The target is a bacterial 4Fe-4S Mo/W bis-MGD-type domain-containing protein, possibly a single domain of it.

Target sequence: MEKRDLTCIGCPLGCQITVTMENGEVTDVKGNTCPRGDKYAREEVTNPTRVVTSIVKVEGGNLAAVSVKTKDVIPKGKIFDILDEIKPVVVKAPVKIGDVIVPNVAGTGVDVIATKNIQAV

Starting nanobody, numbered sequentially along the chain: DVQLQESGGGLVQAGGSLRLSCAASGSVSSFNFMGWWRQAPGKEREFVARINKKGKTNLADSVKGRFTISIDSAENTLALQMNRLKPEDTAVYYCFAIDGSQYWGQGTQVTVSS

A model of the two together, with the target as the first chain:
Amino acid sequence: MEKRDLTCIGCPLGCQITVTMENGEVTDVKGNTCPRGDKYAREEVTNPTRVVTSIVKVEGGNLAAVSVKTKDVIPKGKIFDILDEIKPVVVKAPVKIGDVIVPNVAGTGVDVIATKNIQAV
Amino acid sequence: DVQLQESGGGLVQAGGSLRLSCAASGSVSSFNFMGWWRQAPGKEREFVARINKKGKTNLADSVKGRFTISIDSAENTLALQMNRLKPEDTAVYYCFAIDGSQYWGQGTQVTVSS
């Protein structure tokens, strides 16, 4: 039997949730005040996901770098692979918010997109 | 302005092969990524394959082992070799290029009959 303590991020309440597990399966969830807290807790312990943010070098822009993020959540175990694919990328200005910087990053089905506009100089 | 033009689409029987090409007005080796998306009628577009400046490829799970993406520097083209085609591969295939901005071709129809 294993217990995991989490803070729910699904709403402003920030419920303190305890998840009980046996043999890798969730057997109980306590402390949530709404269905989103229950769902979040079960997913976090079995298939944790994250949004990844980073920066990418820009050539020919009014700034030398642009912030980027994964468009949606990705499996936590893929973070390293995602950062490795972002690391060597150099983009040319101009860059617009939402521009795809790395498509299908690390085979996740999720694109890495720009989060800032960069003007060409 | 980058111009991309796809060719090589057509009708093929299941199990057959097609080779798509994408001609670019700029150097194909200058982009961070080039690749292919596809869109079947009534569906959202689907990533197919990409290749980076160093020749490293990334393919969707649905096409791994059947499709190969490559750059021909002498012809200044991107290619997609499609083998063992299935009816579910039927779609309009779009070439893309990425250097910070996205560029798209007009698309080429691939139809796989059973």

All structures and binding effects described here come from computation, and none has been measured.

Round 1 introduces S101K in the binder's CDR3, after which the binder is predicted to bind more loosely. The serine hydrogen-bonds to the backbone of target P94, whereas the lysine variant cannot be placed on the target with confidence. A long, charged side chain may fit poorly at this loop, and the starting nanobody remains the working design.

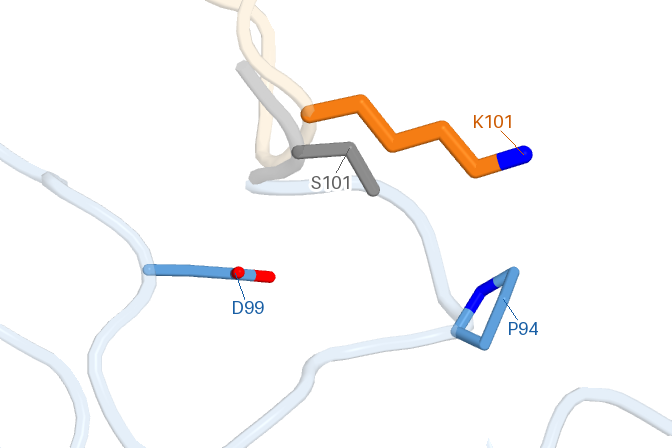
Binder mutation S101K near target P94 and D99, with the old side chain in gray, the new one in orange and target residues in blue. Each close-up shows one of several predicted models, with close polar atoms joined by dashes; the text follows the consensus of the predictions, so the two can differ.

Relative to the working design, G100S in round 2 is expected to make a poorer binder. This CDR3 glycine lightly brushes target V91, K92, D99, V100 and I101, and with serine the binding mode becomes uncertain. Glycine may supply a backbone conformation or a close approach that even a small side chain disturbs.

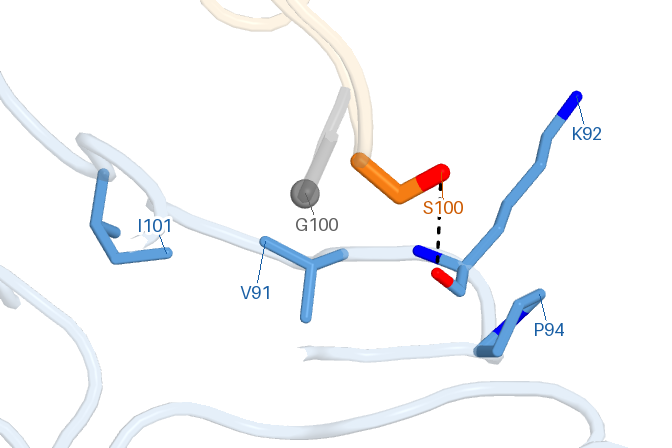
Binder mutation G100S with target V91, K92, P94 and I101.

Round 3 modifies the binder through K53R in CDR2 and D99R in CDR3, and its predicted affinity falls. Binder K53 has no consistent contact, while binder D99 shares a main-chain hydrogen bond with target K92. The variant has no reliable placement. Arginine at 99 could be repelled by the target lysine, but the two mutations are not tested separately.

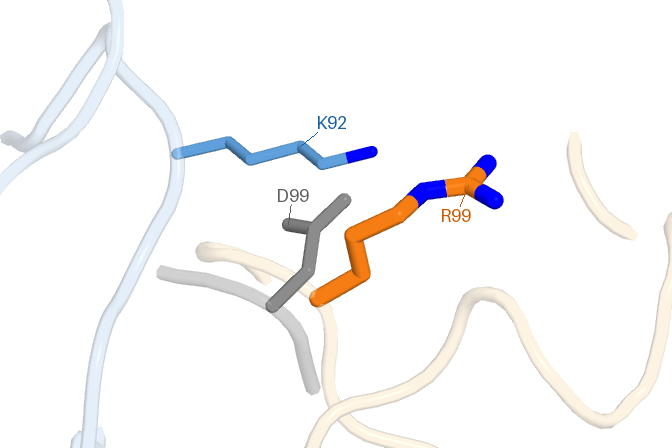
Binder mutation D99R with target K92.

Round 4 pairs N32G in CDR1 with N58Y in CDR2, probably a worse binder according to the prediction. Binder N32 hydrogen-bonds to the backbone of target V90, and binder N58 to target N104. Glycine loosens the local backbone and tyrosine adds a bulky ring, and either could explain why the variant's position on the target is unresolved.

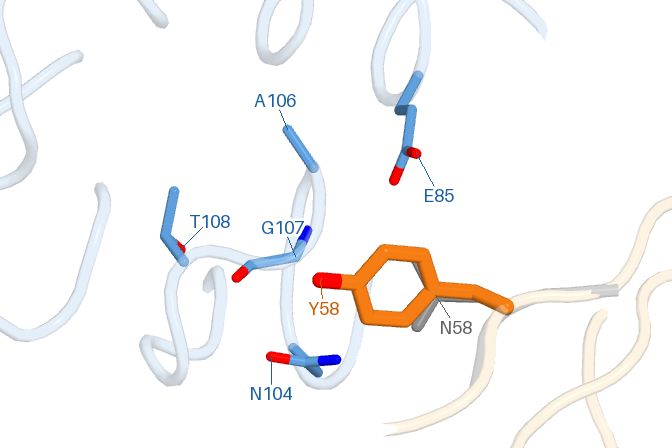
Binder mutation N58Y, overlaid on the earlier complex, with target E85, N104, A106 and G107.

Predicted affinity following F33Y in round 5 turns out lower. This CDR1 phenylalanine rests against target V89, V102 and P103, and the tyrosine variant yields no dependable complex. The only addition is a hydroxyl group, which suggests that this nonpolar patch offers it too little room or no hydrogen-bonding partner.

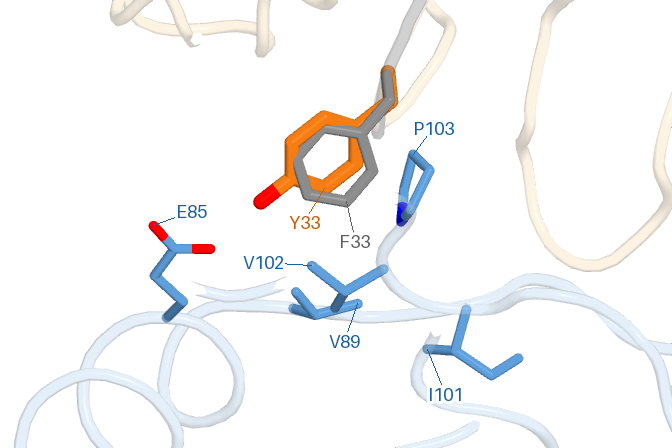
Binder mutation F33Y, overlaid on the earlier complex, with target E85, V89, V102 and P103.

In round 6, the binder bearing N32L and G100E is predicted to engage the target less tightly than the working design does. Leucine replaces the group that bonds to the backbone of target V90 with a branched hydrocarbon, and glutamate adds bulk and charge where glycine skims the target. No trustworthy arrangement emerges, and the loss cannot be assigned to either mutation.

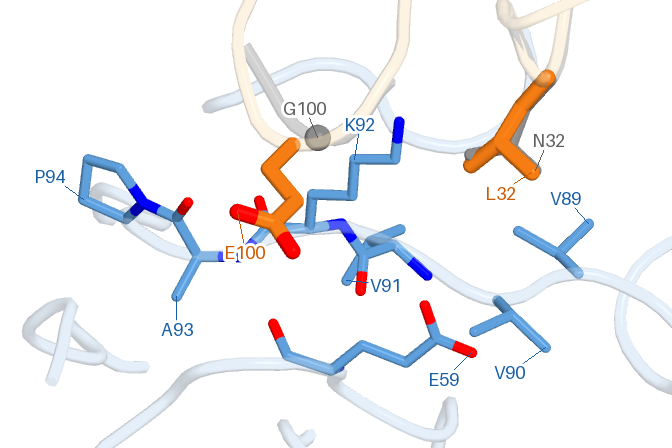
Binder mutations N32L and G100E, overlaid on the earlier complex, with target V89, V90, V91, K92 and P94.

After N58Q in round 7, the binder is predicted to bind tighter. Glutamine preserves the hydrogen bond to target N104 and adds one to the backbone of target G107, although binder R50 loses its bond to the backbone of target N104. The extra methylene plausibly lets the amide reach farther along the target loop. N58Q enters the working design.

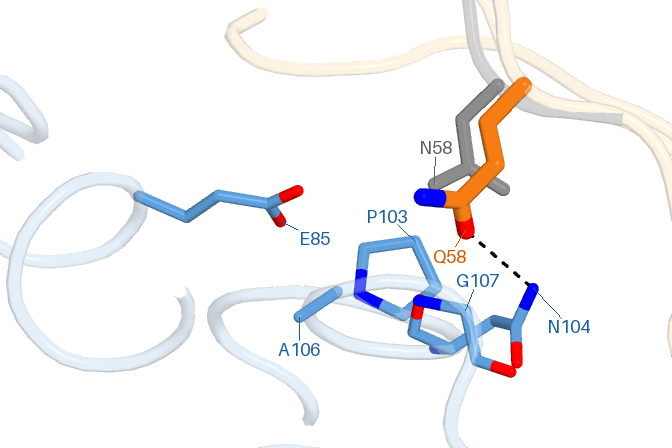
Binder mutation N58Q with target E85, P103, N104, A106 and G107.

Relative to this new working design, N32D in round 8 is expected to make a far poorer binder. The asparagine's hydrogen bond to the backbone of target V90 gives way to an uncertain binding mode. Aspartate is almost the same size, so the likely problem is a negative charge, costly to strip of water, set against a run of target valines.

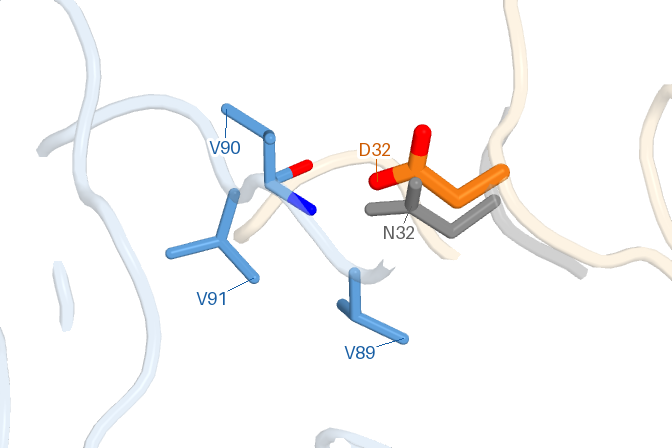
Binder mutation N32D, overlaid on the earlier complex, with target V89, V90 and V91.

Round 9 alters CDR2 through R50Y, and predicted affinity falls steeply. Binder R50 forms a salt bridge with E85 on a target helix, and it both lies against target P103 and hydrogen-bonds to its backbone. The tyrosine variant cannot be positioned reliably. A rigid, neutral ring presumably cannot stand in for a flexible cation that serves both the acid and the loop.

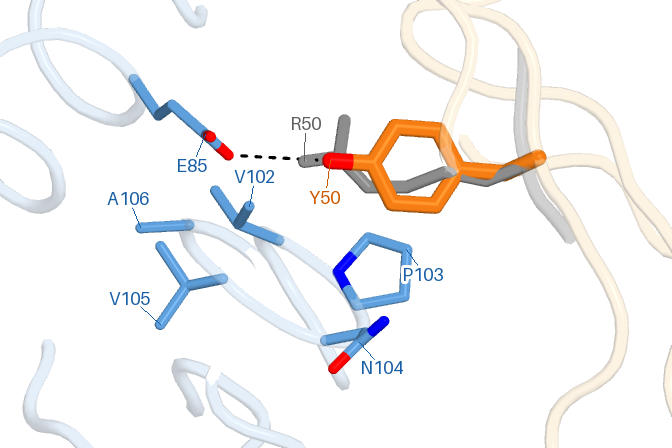
Binder mutation R50Y with target E85, V102, P103 and N104.

Round 10 tests G100W, which the prediction marks as probably a much worse binder. The largest side chain replaces a glycine that only skims the target around K92, and no credible complex results. Together with the serine variant, this suggests that this point in CDR3 accommodates side chains poorly.

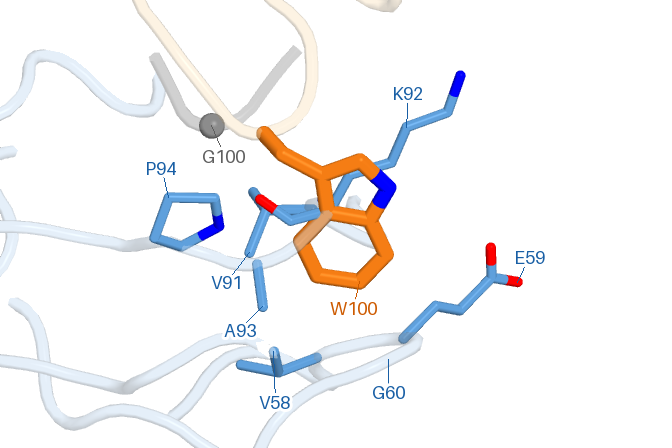
Binder mutation G100W, overlaid on the earlier complex, with target E59, V91, K92 and P94.

Predicted affinity following R50K and the CDR3 mutation F96M in round 11 turns out higher. Lysine keeps the salt bridge with target E85 and hydrogen-bonds to the backbone of target P103 and N104, while methionine takes over the phenylalanine's contact with P103. Binder F33 now also touches target E85, and the binder's framework residue W37 reaches target P103, though binder Q58 loses its bond to target N104.

The slimmer side chains may let the binder settle more closely around the proline, but neither mutation can be credited alone. Both are carried forward.

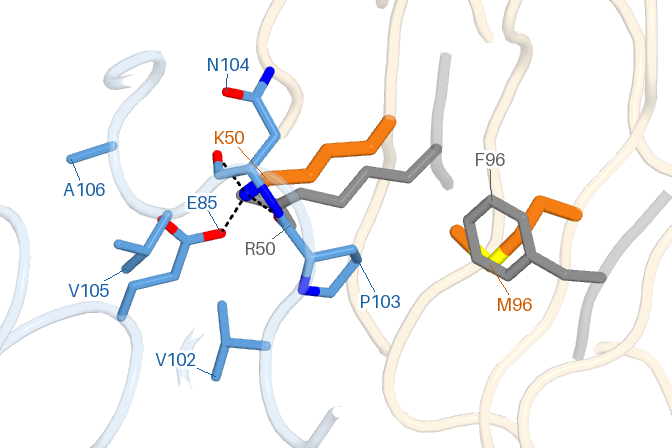
Binder mutations R50K and F96M with target E85, V102, P103 and N104.

In round 12, the binder bearing G100K is predicted to engage the target less tightly than the working design does. The glycine now grazes only target D99 and V100, and the lysine lies against target P94 instead. The new contact does not explain the loss, which may again reflect a need for glycine's flexibility or small size.

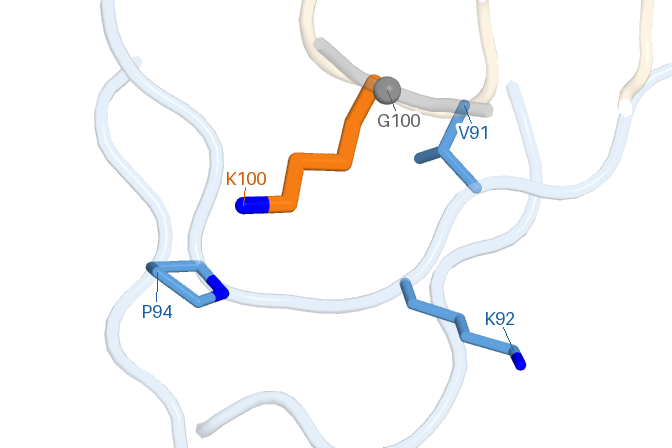
Binder mutation G100K with target V91, K92 and P94.

After F33Q and the CDR3 mutation I98P in round 13, the binder is predicted to bind much more loosely. Binder F33 covers target E85, V89, V102 and P103, and binder I98 leans on target V100 and P103. The variant has no well-defined position. Glutamine makes a nonpolar contact polar and proline constrains the loop, so either or both could be responsible.

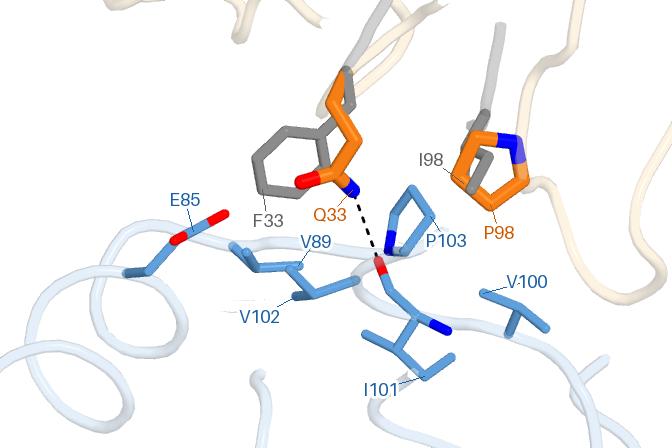
Binder mutations F33Q and I98P with target E85, V89, V100, V102 and P103.

Relative to the working design, S101T in round 14 is expected to make a roughly equivalent binder. The serine no longer holds its earlier bond to target P94, and threonine likewise makes no lasting contact. A small polar replacement thus appears tolerated, unlike lysine in the starting design. Serine is retained.

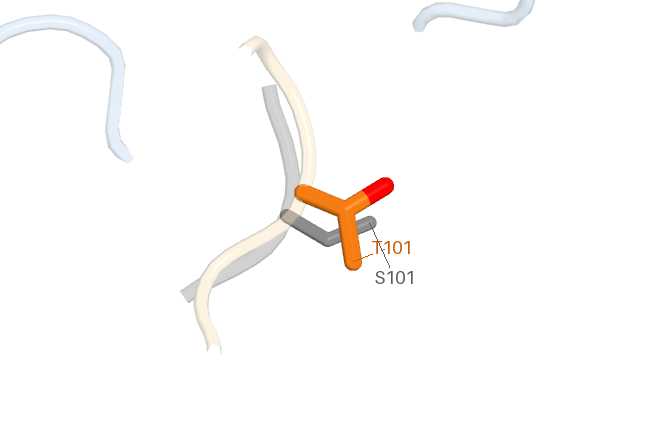
Binder mutation S101T, with no target residue close enough to be drawn.

Round 15 modifies the binder through K50T, and its predicted affinity drops sharply. Threonine only grazes target P103, giving up the lysine's salt bridge with target E85 and its hydrogen bonds to the loop backbone. Binder Q58 picks up a hydrogen bond to target E85, while binder F33 loses contact with that residue. A neutral partner for the acid apparently does not replace a long, positively charged one.

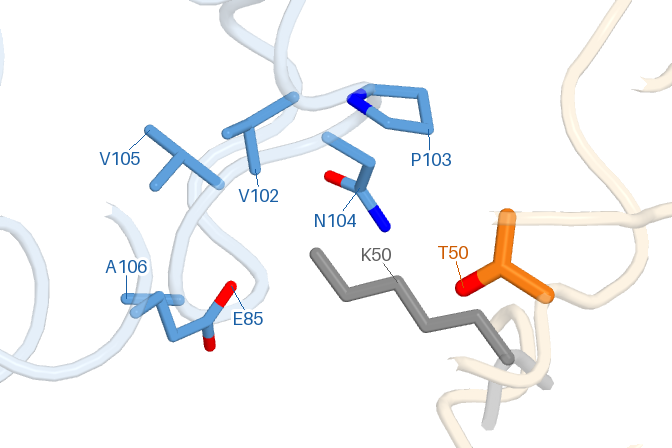
Binder mutation K50T with target E85, V102, P103 and N104.

Round 16 tests K54R in CDR2, probably a neutral change by the prediction. The lysine brushes target P88, and arginine sits more fully against it. The charge is conserved and the added contact seems too peripheral to matter, so lysine stays.

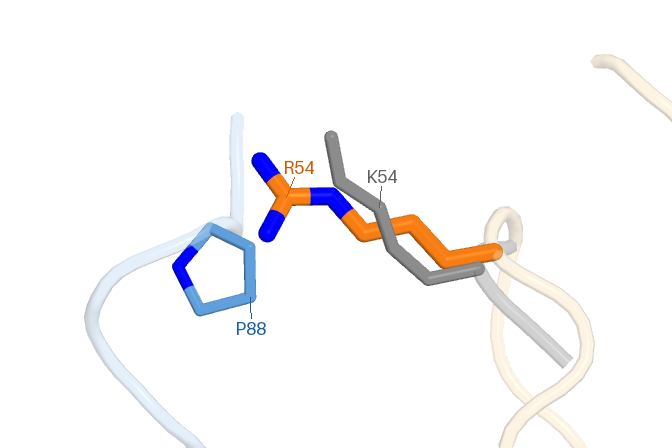
Binder mutation K54R with target P88.

Predicted affinity following M96V in round 17 turns out lower. Methionine reaches target P103, whereas valine makes no persistent contact with the target. Phenylalanine also reaches this proline, so the position appears to need length as well as nonpolar character.

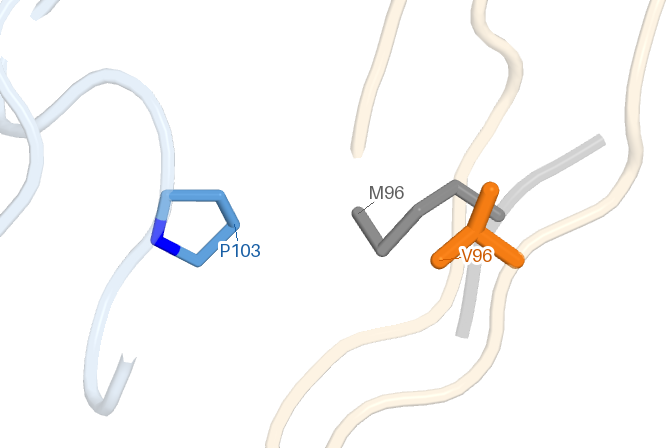
Binder mutation M96V with target P103.

In round 18, the binder bearing Q58S is predicted to engage the target about as tightly as the working design does. Glutamine by now only skims target E85, N104, A106 and G107, and serine has no stable contact. The benefit seen in round 7 may have depended on surroundings that changed with R50K and F96M. Glutamine remains in place.

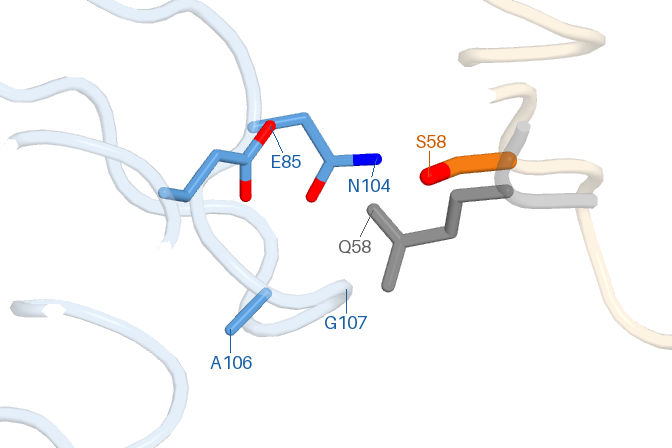
Binder mutation Q58S with target E85, N104, A106 and G107.

After N32A in round 19, the binder is predicted to bind much tighter. The asparagine lies against target V89 and hydrogen-bonds to the backbone of target V90, while alanine only lightly touches target V89, V90 and V91. Binder F33 also loses its contact with target E85.

These contacts do not account for the gain. One possibility is that a methyl group suits the valine-rich surface without the cost of burying a polar group, the bulk of leucine or the flexibility of glycine. N32A is adopted.

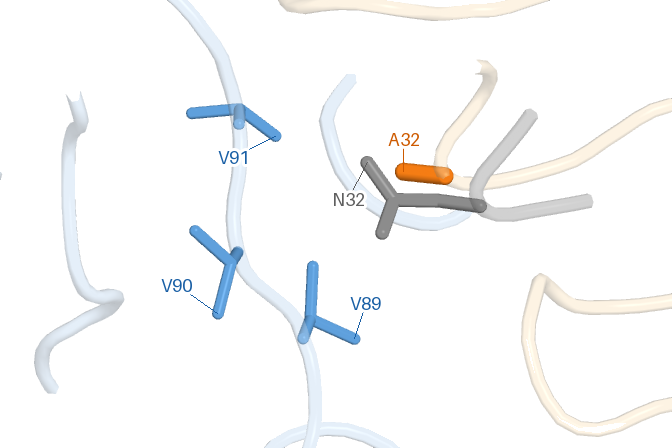
Binder mutation N32A with target V89, V90 and V91.

The best design overall carries N32A, R50K, N58Q and F96M. It is predicted to bind far better than the starting nanobody, with a confidently modelled interface.

Final sequence: DVQLQESGGGLVQAGGSLRLSCAASGSVSSFAFMGWWRQAPGKEREFVAKINKKGKTQLADSVKGRFTISIDSAENTLALQMNRLKPEDTAVYYCMAIDGSQYWGQGTQVTVSS

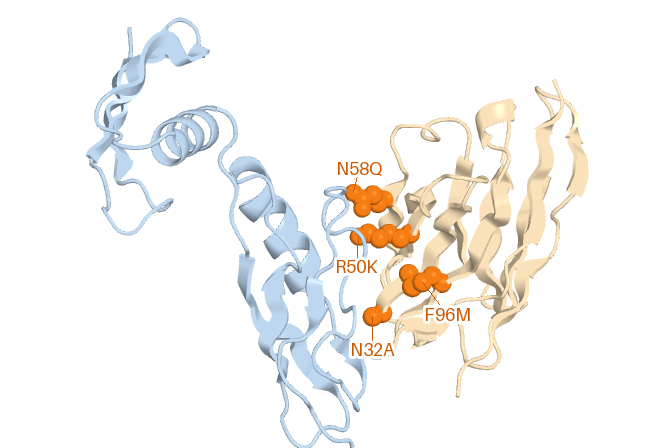
The final complex, with the target in pale blue, the binder in pale orange and the side chains that differ from the start as orange spheres.

The predictions favor a binder that surrounds target P103 and its neighboring valines with nonpolar side chains. Binder F33 covers target V89, V102 and P103, binder W37, M96 and I98 also meet the proline, and binder I98 and Q102 rest against target V100. Position 33 does best as phenylalanine among the residues tried, and position 96 appears to need the reach of a residue such as methionine.

The favored polar anchor is a long cation at binder position 50, lysine in the best design, which pairs with target E85 and bonds to the backbone of target P103 and N104. The binder's framework residue F47 lies against target N104, and binder D99 makes a main-chain bond with target K92. Alanine is favored at binder position 32 and glycine at 100, while positions 54, 58 and 101 tolerate modest substitutions in the later design.

The predictions argue against tyrosine or threonine at binder position 50, a negative charge at 32, an added hydroxyl at 33, a short side chain at 96, lysine at 101 and every replacement tried for G100.